# Antibody mutations against a sulfur carrier protein

The target is a sulfur carrier protein from Actinomycetota.

Target sequence: MLEVVLNGEVVTIEAPTSISKLVDELKAPTNGVAVAVNREIVPRSKWDTFFLSDQDAIEVVTIFQGG

Starting Fv, numbered sequentially along each chain: VH: QVQLVQSGAEVKKPGSSVKVSCKASGGTFDNYLIGWVRQAPGQGLEWVGSVIRISGLTNYARKFQGRVTITADKSSNIAYMELTSLRFEDTAVYYCARLPVVFPSFPGSTPELEEEVWGQGTTVTVSS VL: QSALTQPPSASGSPGQSVTISCTGTYNDVEIDDWISWYQQHAGKVPKLMIFEVSKRPSGVPDRFSGSKSGNTASLTVSGLQAEDEADYYCSSLVVSELQMVFGGGTKLTVL

Predicted complex (target, then binder):
Amino acid sequence: MLEVVLNGEVVTIEAPTSISKLVDELKAPTNGVAVAVNREIVPRSKWDTFFLSDQDAIEVVTIFQGG
Amino acid sequence: QVQLVQSGAEVKKPGSSVKVSCKASGGTFDNYLIGWVRQAPGQGLEWVGSVIRISGLTNYARKFQGRVTITADKSSNIAYMELTSLRFEDTAVYYCARLPVVFPSFPGSTPELEEEVWGQGTTVTVSS
Amino acid sequence: QSALTQPPSASGSPGQSVTISCTGTYNDVEIDDWISWYQQHAGKVPKLMIFEVSKRPSGVPDRFSGSKSGNTASLTVSGLQAEDEADYYCSSLVVSELQMVFGGGTKLTVL
């Protein structure tokens, strides 16, 4: 089990967990989401092979355009 | 209604730096991305970079990587774009824009966010 | 440079319809991205006309419509009016990269 900070909230997740797995568990649309780990954006092409570490700070954001 | 008010026009020499401000009047940058777009005379729109206010997360167009720094002051509704090592081709109008963002969680939520809005533009002229 | 290709110009007579195309580099830009259209009159700030391919912000008349087929987005201006004469830019927000790209722009002339 890993303890991470997801969008400012401490959560416990399984180990190993890739960014792809995290995004899937959030039920976020993969084409509408950006993910940053420790203040660096991780491109979607790397999500399957980027594994989260204990105490990682993760930001998951969706951008609306317009109203 | 929110307005984005940008700092005034600047005339700069090649090799110097410029820092343009963008202030939200009648609103906030909370839960928004602040983007910077420029337009050289007679040319199209070109993205420079952005910052998400609440996290400080930034991303820059590759063309500007290493020369641009975009920040958002956490204690005020002011964002900044600083461009260094100025060249003649950096002469342009620089716009800021505010775009809404949502942070998914367990369970997810979608706050009420205002529509995209643009600042009036800041003319930067690089001249010797 | 621009990953979005627009025709440099378009024209139509009052009351007609004009369609402006916006075509992306196929693999990694347009299919996954949020497409918007901006109108810019000379000396003015760009105005958002269409977002998320086909949605209109409040205050934009329904004679402005957007669509997408394959790797090409389209802006259609129906019932063409003199004030529609402007430059039009498509844009794509590649959300997963937090990257924004603009097309080269289309100058629309009302004849």

All structures and binding outcomes here come from computation, not experiment.

## Design 1: VH leucine 57 to valine, leucine 99 to methionine

Problem: Does replacing these CDR-H2 and CDR-H3 leucines help?

Solution: The pair is predicted to be neutral and is dropped. The shorter VH Val57 keeps target Ala36 and Ile41 but loses Arg39, while VH Met99 gains Ile63, perhaps compensating.

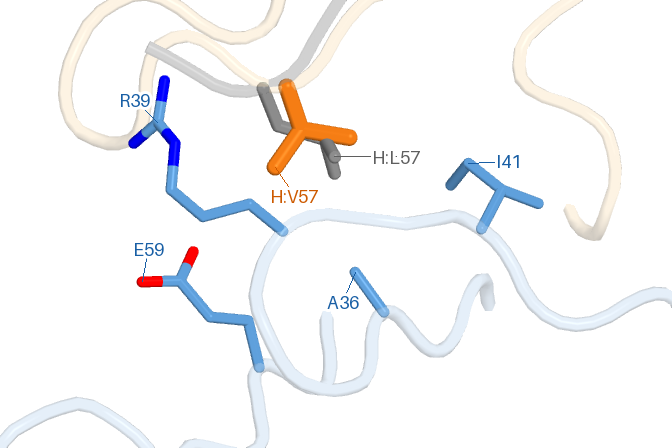
VH leucine 57 (gray) to valine (orange), beside target Ala36, Arg39 and Ile41 (blue). Here and below, any dashes link polar atoms that lie close in one sampled model; the description keeps to bonds found in a majority of the models.

## Design 2: VH glutamate 115 to methionine; VL tryptophan 34 to histidine

Problem: How do CDR-H3 and CDR-L1 respond?

Solution: Predicted binding hardly changes, and neither mutation is kept. VH Met115 loses target Gly67, and the smaller VL His34 only grazes Gly32 and Gln65, suggesting the lost packing is dispensable.

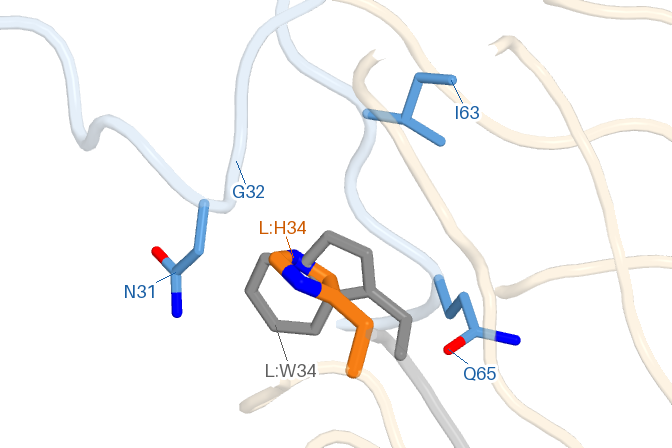
VL tryptophan 34 to histidine, near target Gly32 and Gln65.

## Design 3: VH leucine 99 to alanine; VL aspartate 32 to asparagine, serine 36 to aspartate

Problem: What follows from trimming a side chain and moving a CDR-L1 charge?

Solution: The design ties in silico and is set aside. VL Asp36 preserves serine's hydrogen bond to target Gln65; the other two positions have little contact to lose.

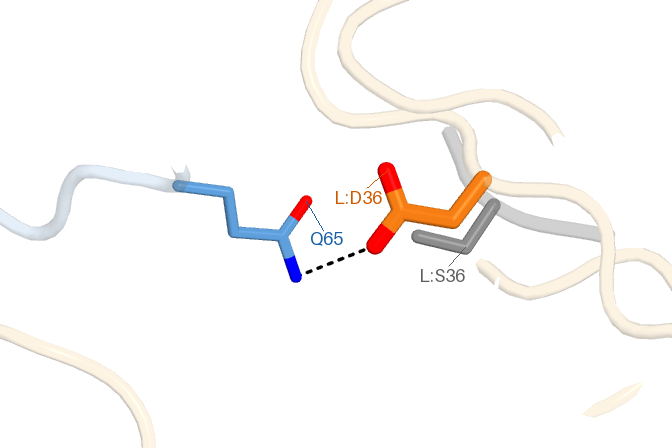
VL serine 36 to aspartate, beside target Gln65.

## Design 4: VH valine 102 to proline, proline 104 to phenylalanine

Problem: Can proline move within CDR-H3?

Solution: The move is predicted to be neutral and is not adopted. VH Pro102, lacking an amide hydrogen, loses the backbone bond to target Thr62. VH Phe104 trades Asn7, Val60 and Val61 for Thr62 and Phe64.

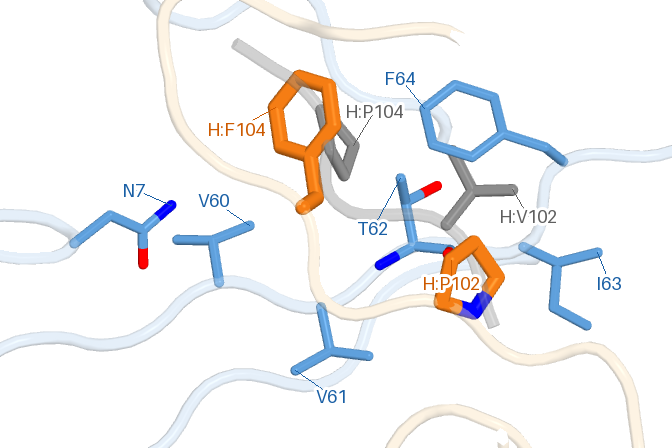
VH valine 102 to proline and proline 104 to phenylalanine along target Val60–Phe64, with the old binder overlaid on the new pose.

## Design 5: VH serine 105 to threonine, proline 107 to arginine

Problem: Do these CDR-H3 positions matter?

Solution: The pair outperforms in silico and becomes the working design. Neither residue makes a firm contact that explains this. Between them, VH Phe106 gains target Leu22, possibly through loop reshaping.

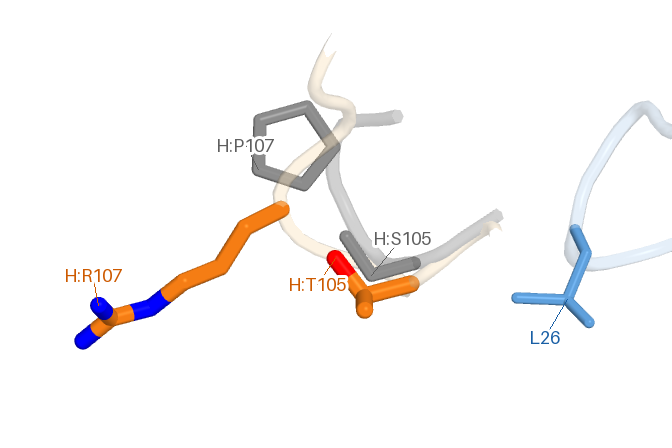
VH serine 105 to threonine and proline 107 to arginine, with target Leu26.

## Design 6: VH proline 100 to asparagine, leucine 113 to proline

Problem: What does this CDR-H3 exchange do?

Solution: Predicted binding stays level, so neither is retained. Both positions still contact target Phe64. The VH Asn100 amide adds a hydrogen bond to its backbone, but VH Val101 loses Ile63.

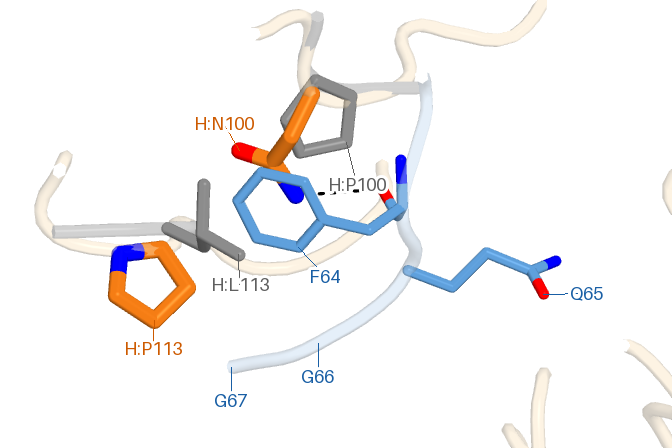
VH proline 100 to asparagine and leucine 113 to proline, near target Phe64.

## Design 7: VH proline 104 to phenylalanine

Problem: How does this mutation fare alone?

Solution: It is predicted to boost binding and is kept. VH Phe104 retains target Asn7 and Val60, adds a backbone bond to Val60, and reaches Ala28, Pro29, Val33, Val61 and Thr62. The ring plausibly suits this largely nonpolar patch, while removing proline frees a backbone donor. In design 4, VH Pro102 may have prevented this fit.

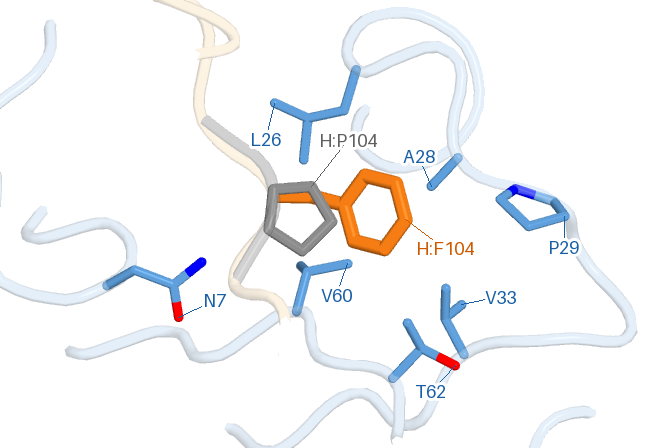
VH proline 104 to phenylalanine, among target Pro29, Val33 and Val60.

## Design 8: VH phenylalanine 103 to leucine; VL serine 96 to arginine

Problem: What about a smaller CDR-H3 residue and a charged CDR-L3 one?

Solution: This design underperforms badly in silico and is discarded. VH Leu103 still meets target Asn7 and Val61, and VL Arg96 remains peripheral. VH Leu57 loses Ile41, but the contacts leave so large a drop unexplained.

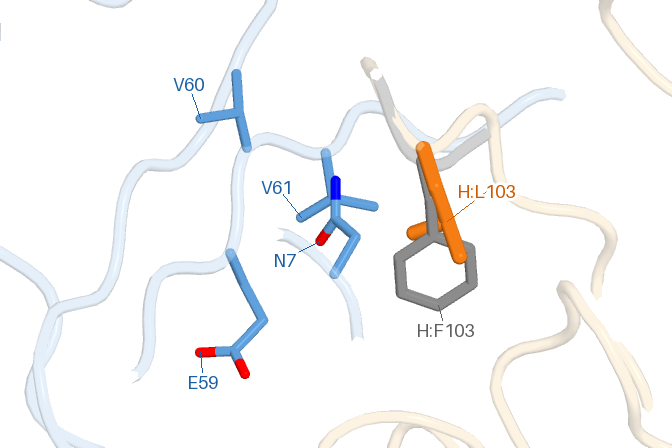
VH phenylalanine 103 to leucine, beside target Asn7 and Val61.

## Design 9: VH valine 101 to glycine, threonine 105 to arginine; VL leucine 93 to isoleucine

Problem: How do both CDR3 loops take these changes?

Solution: The set is predicted to be strongly deleterious and is dropped. VH Gly101 loses packing against target Val61, VL Ile93 loosens from Ile63 and Gln65, and VH Arg105 only brushes Asn7. Lost nonpolar contact is a plausible cause.

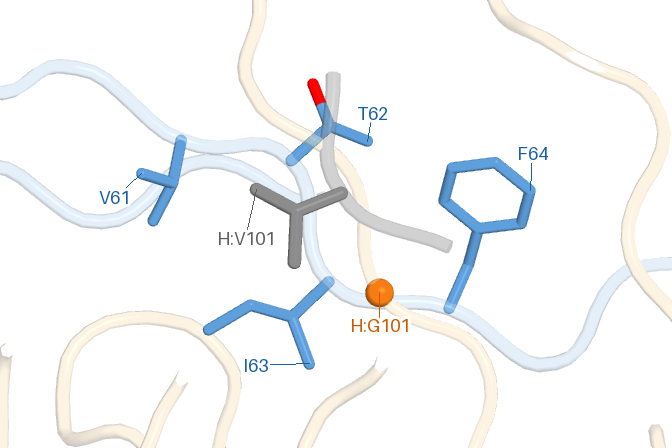
VH valine 101 to glycine, along target Val61–Phe64.

## Design 10: VH valine 101 to threonine, glutamate 116 to histidine; VL serine 96 to phenylalanine

Problem: Does redistributing CDR3 polarity help?

Solution: Predicted binding diminishes sharply, so the working design stands. VH His116 loses glutamate's hydrogen bond to target Gln65, and VH Thr101 brings a hydroxyl beside nonpolar Val61 and Ile63. Either could hurt, as could the bulky VL Phe96, despite its new contacts with target Thr30, Asn31, Arg44 and Trp47.

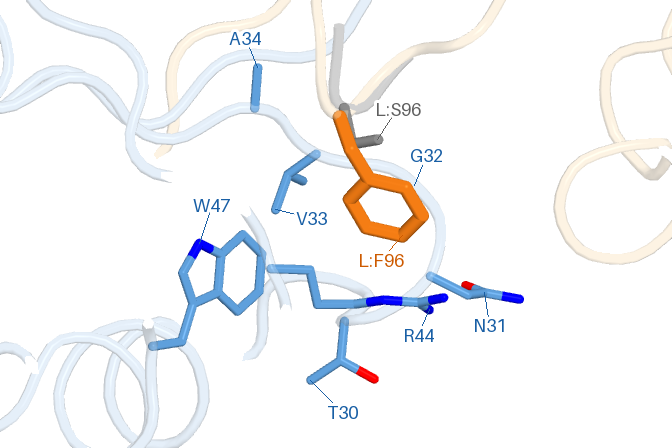
VL serine 96 to phenylalanine, near target Thr30, Asn31, Arg44 and Trp47.

## Design 11: VH glycine 56 to arginine; VL leucine 93 to methionine

Problem: Do longer side chains suit CDR-H2 and CDR-L3?

Solution: They underperform in silico and are not kept. VH Arg56 loses glycine's backbone hydrogen bond to target Arg39, perhaps through charge repulsion, and VL Met93 gives up packing against Ile63 and Gln65.

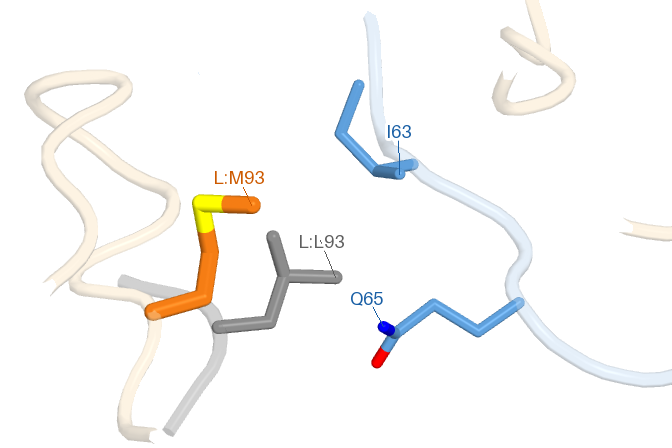
VL leucine 93 to methionine, beside target Ile63 and Gln65.

## Design 12: VH proline 100 to aspartate

Problem: Can this CDR-H3 position carry a charge?

Solution: The mutation is predicted to be neutral, and proline stays. VH Asp100 stops packing against target Phe64 but keeps their backbone bond, which may matter more.

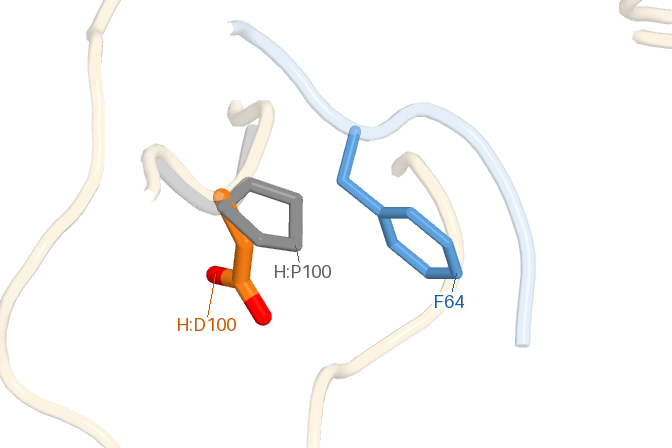
VH proline 100 to aspartate, beside target Phe64.

## Design 13: VH leucine 99 to methionine; VL leucine 98 to methionine

Problem: Can methionine replace these CDR3 leucines?

Solution: The pair is predicted to diminish binding and is dropped. VH Met99 keeps target Ile63, whereas VL Met98 loses Ala34 and Ile63, retaining Ile41. Branched leucine may fit that nonpolar surface better.

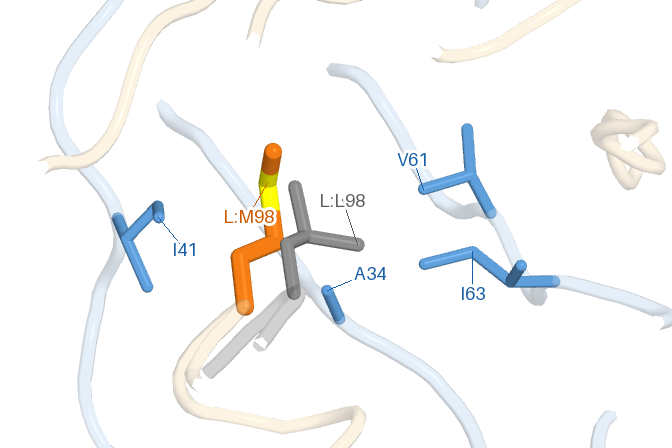
VL leucine 98 to methionine, near target Ala34, Ile41 and Ile63.

## Design 14: VH valine 102 to isoleucine; VL glutamate 97 to lysine

Problem: What do an extra CDR-H3 carbon and a CDR-L3 charge reversal do?

Solution: Predicted to be beneficial together, both join the working design. VH Ile102 keeps its backbone bond and packing with target Thr62 and now reaches Phe64. VL Lys97, like glutamate, only grazes Ile41. The added packing may explain the gain, though charge could contribute.

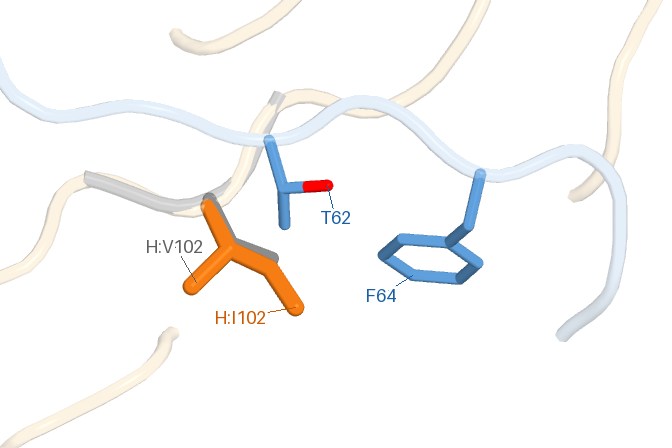
VH valine 102 to isoleucine, beside target Thr62 and Phe64.

## Design 15: VL leucine 93 to phenylalanine, leucine 98 to tryptophan

Problem: Do aromatics suit CDR-L3?

Solution: These are predicted to be deleterious, and the leucines remain. VL Trp98 gains target Val61 and Thr62, but Gln65 loses both its packing with VL position 93 and its hydrogen bond to VL Tyr38. The rings may crowd the interface.

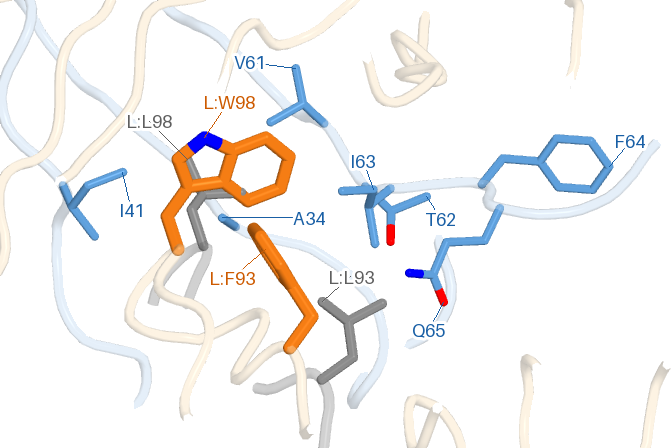
VL leucine 93 to phenylalanine and leucine 98 to tryptophan, along target Val61–Gln65.

## Design 16: VH threonine 105 to serine; VL leucine 93 to proline

Problem: What happens when a reversion accompanies a CDR-L3 proline?

Solution: Predicted binding falls steeply, and both are discarded. VH Ser105 stays marginal, while VL Pro93 loses target Ile63 and Gln65 altogether, making proline the likelier cause.

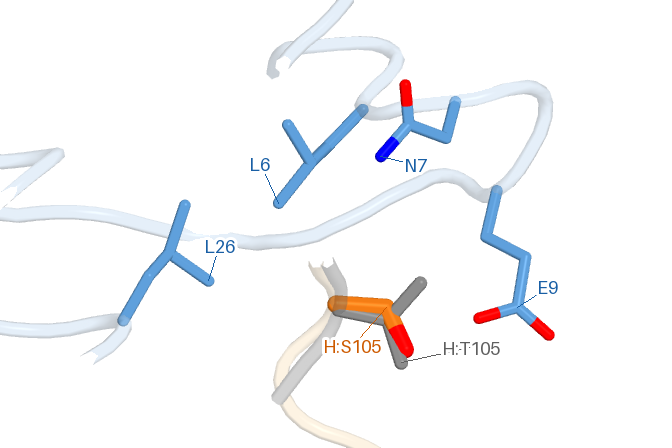
VH threonine 105 to serine, near target Leu6, Asn7 and Leu26.

## Design 17: VH glutamate 112 to proline, glutamate 115 to glycine; VL valine 95 to isoleucine

Problem: What comes of removing CDR-H3 charges and enlarging a CDR-L3 residue?

Solution: The trio outperforms the working design in silico and is kept. VH Pro112 gains nonpolar contact with target Phe64, as does VL Phe51, while VH Gly115 loosens from Gly66. VL Ile95 retains Gly32, Val33 and Thr62. Enclosing target Phe64 may help, but no mutation is tested alone.

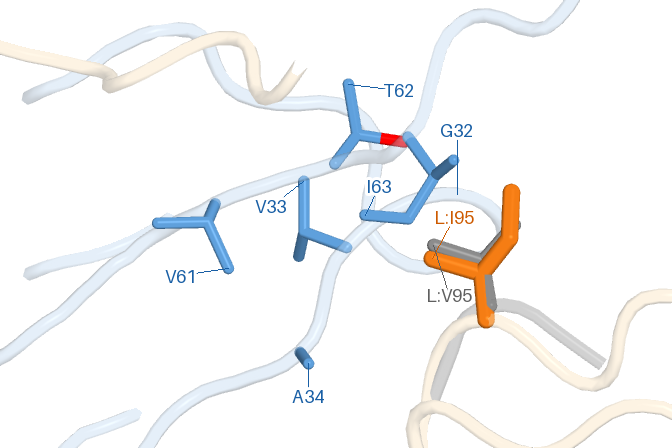
VL valine 95 to isoleucine, beside target Gly32, Val33 and Thr62.

## What this target wants

Design 17 is the overall best. It also carries the mutations of designs 5, 7 and 14, and far outperforms the start in silico.

Final sequence: VH: QVQLVQSGAEVKKPGSSVKVSCKASGGTFDNYLIGWVRQAPGQGLEWVGSVIRISGLTNYARKFQGRVTITADKSSNIAYMELTSLRFEDTAVYYCARLPVIFFTFRGSTPPLEGEVWGQGTTVTVSS VL: QSALTQPPSASGSPGQSVTISCTGTYNDVEIDDWISWYQQHAGKVPKLMIFEVSKRPSGVPDRFSGSKSGNTASLTVSGLQAEDEADYYCSSLVISKLQMVFGGGTKLTVL

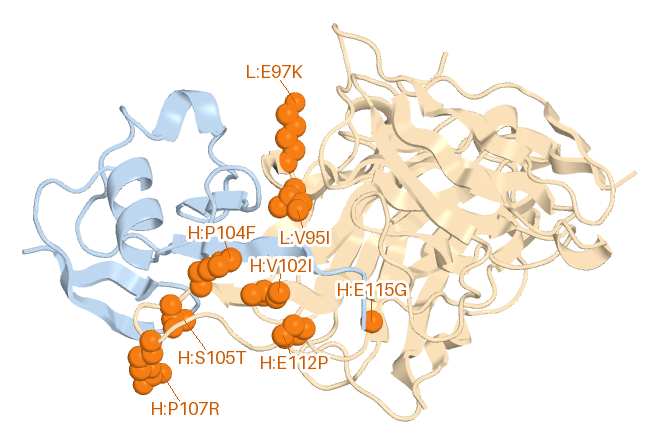
The final complex, with the target pale blue, the binder pale orange and mutated side chains as orange spheres.

The predictions favor a CDR-H3 whose backbone pairs with the target's Val60–Phe64 strand through VH positions 100, 102 and 104. The clearest side-chain preference is phenylalanine at VH 104. The best model also places nonpolar VH Ile102 and Pro112 against target Phe64, VH Phe106 against Leu22 and Leu26, and polar VH Glu116, VL Ser36 and VL Tyr38 around Gln65.

The predictions also favor keeping branched, nonpolar VH Val101, VL Leu93 and VL Leu98, along with small VH Gly56 and aromatic VH Phe103, and avoiding bulk at VL 96. Every design altering these underperforms in silico, although always with accompanying mutations, so individual blame remains uncertain.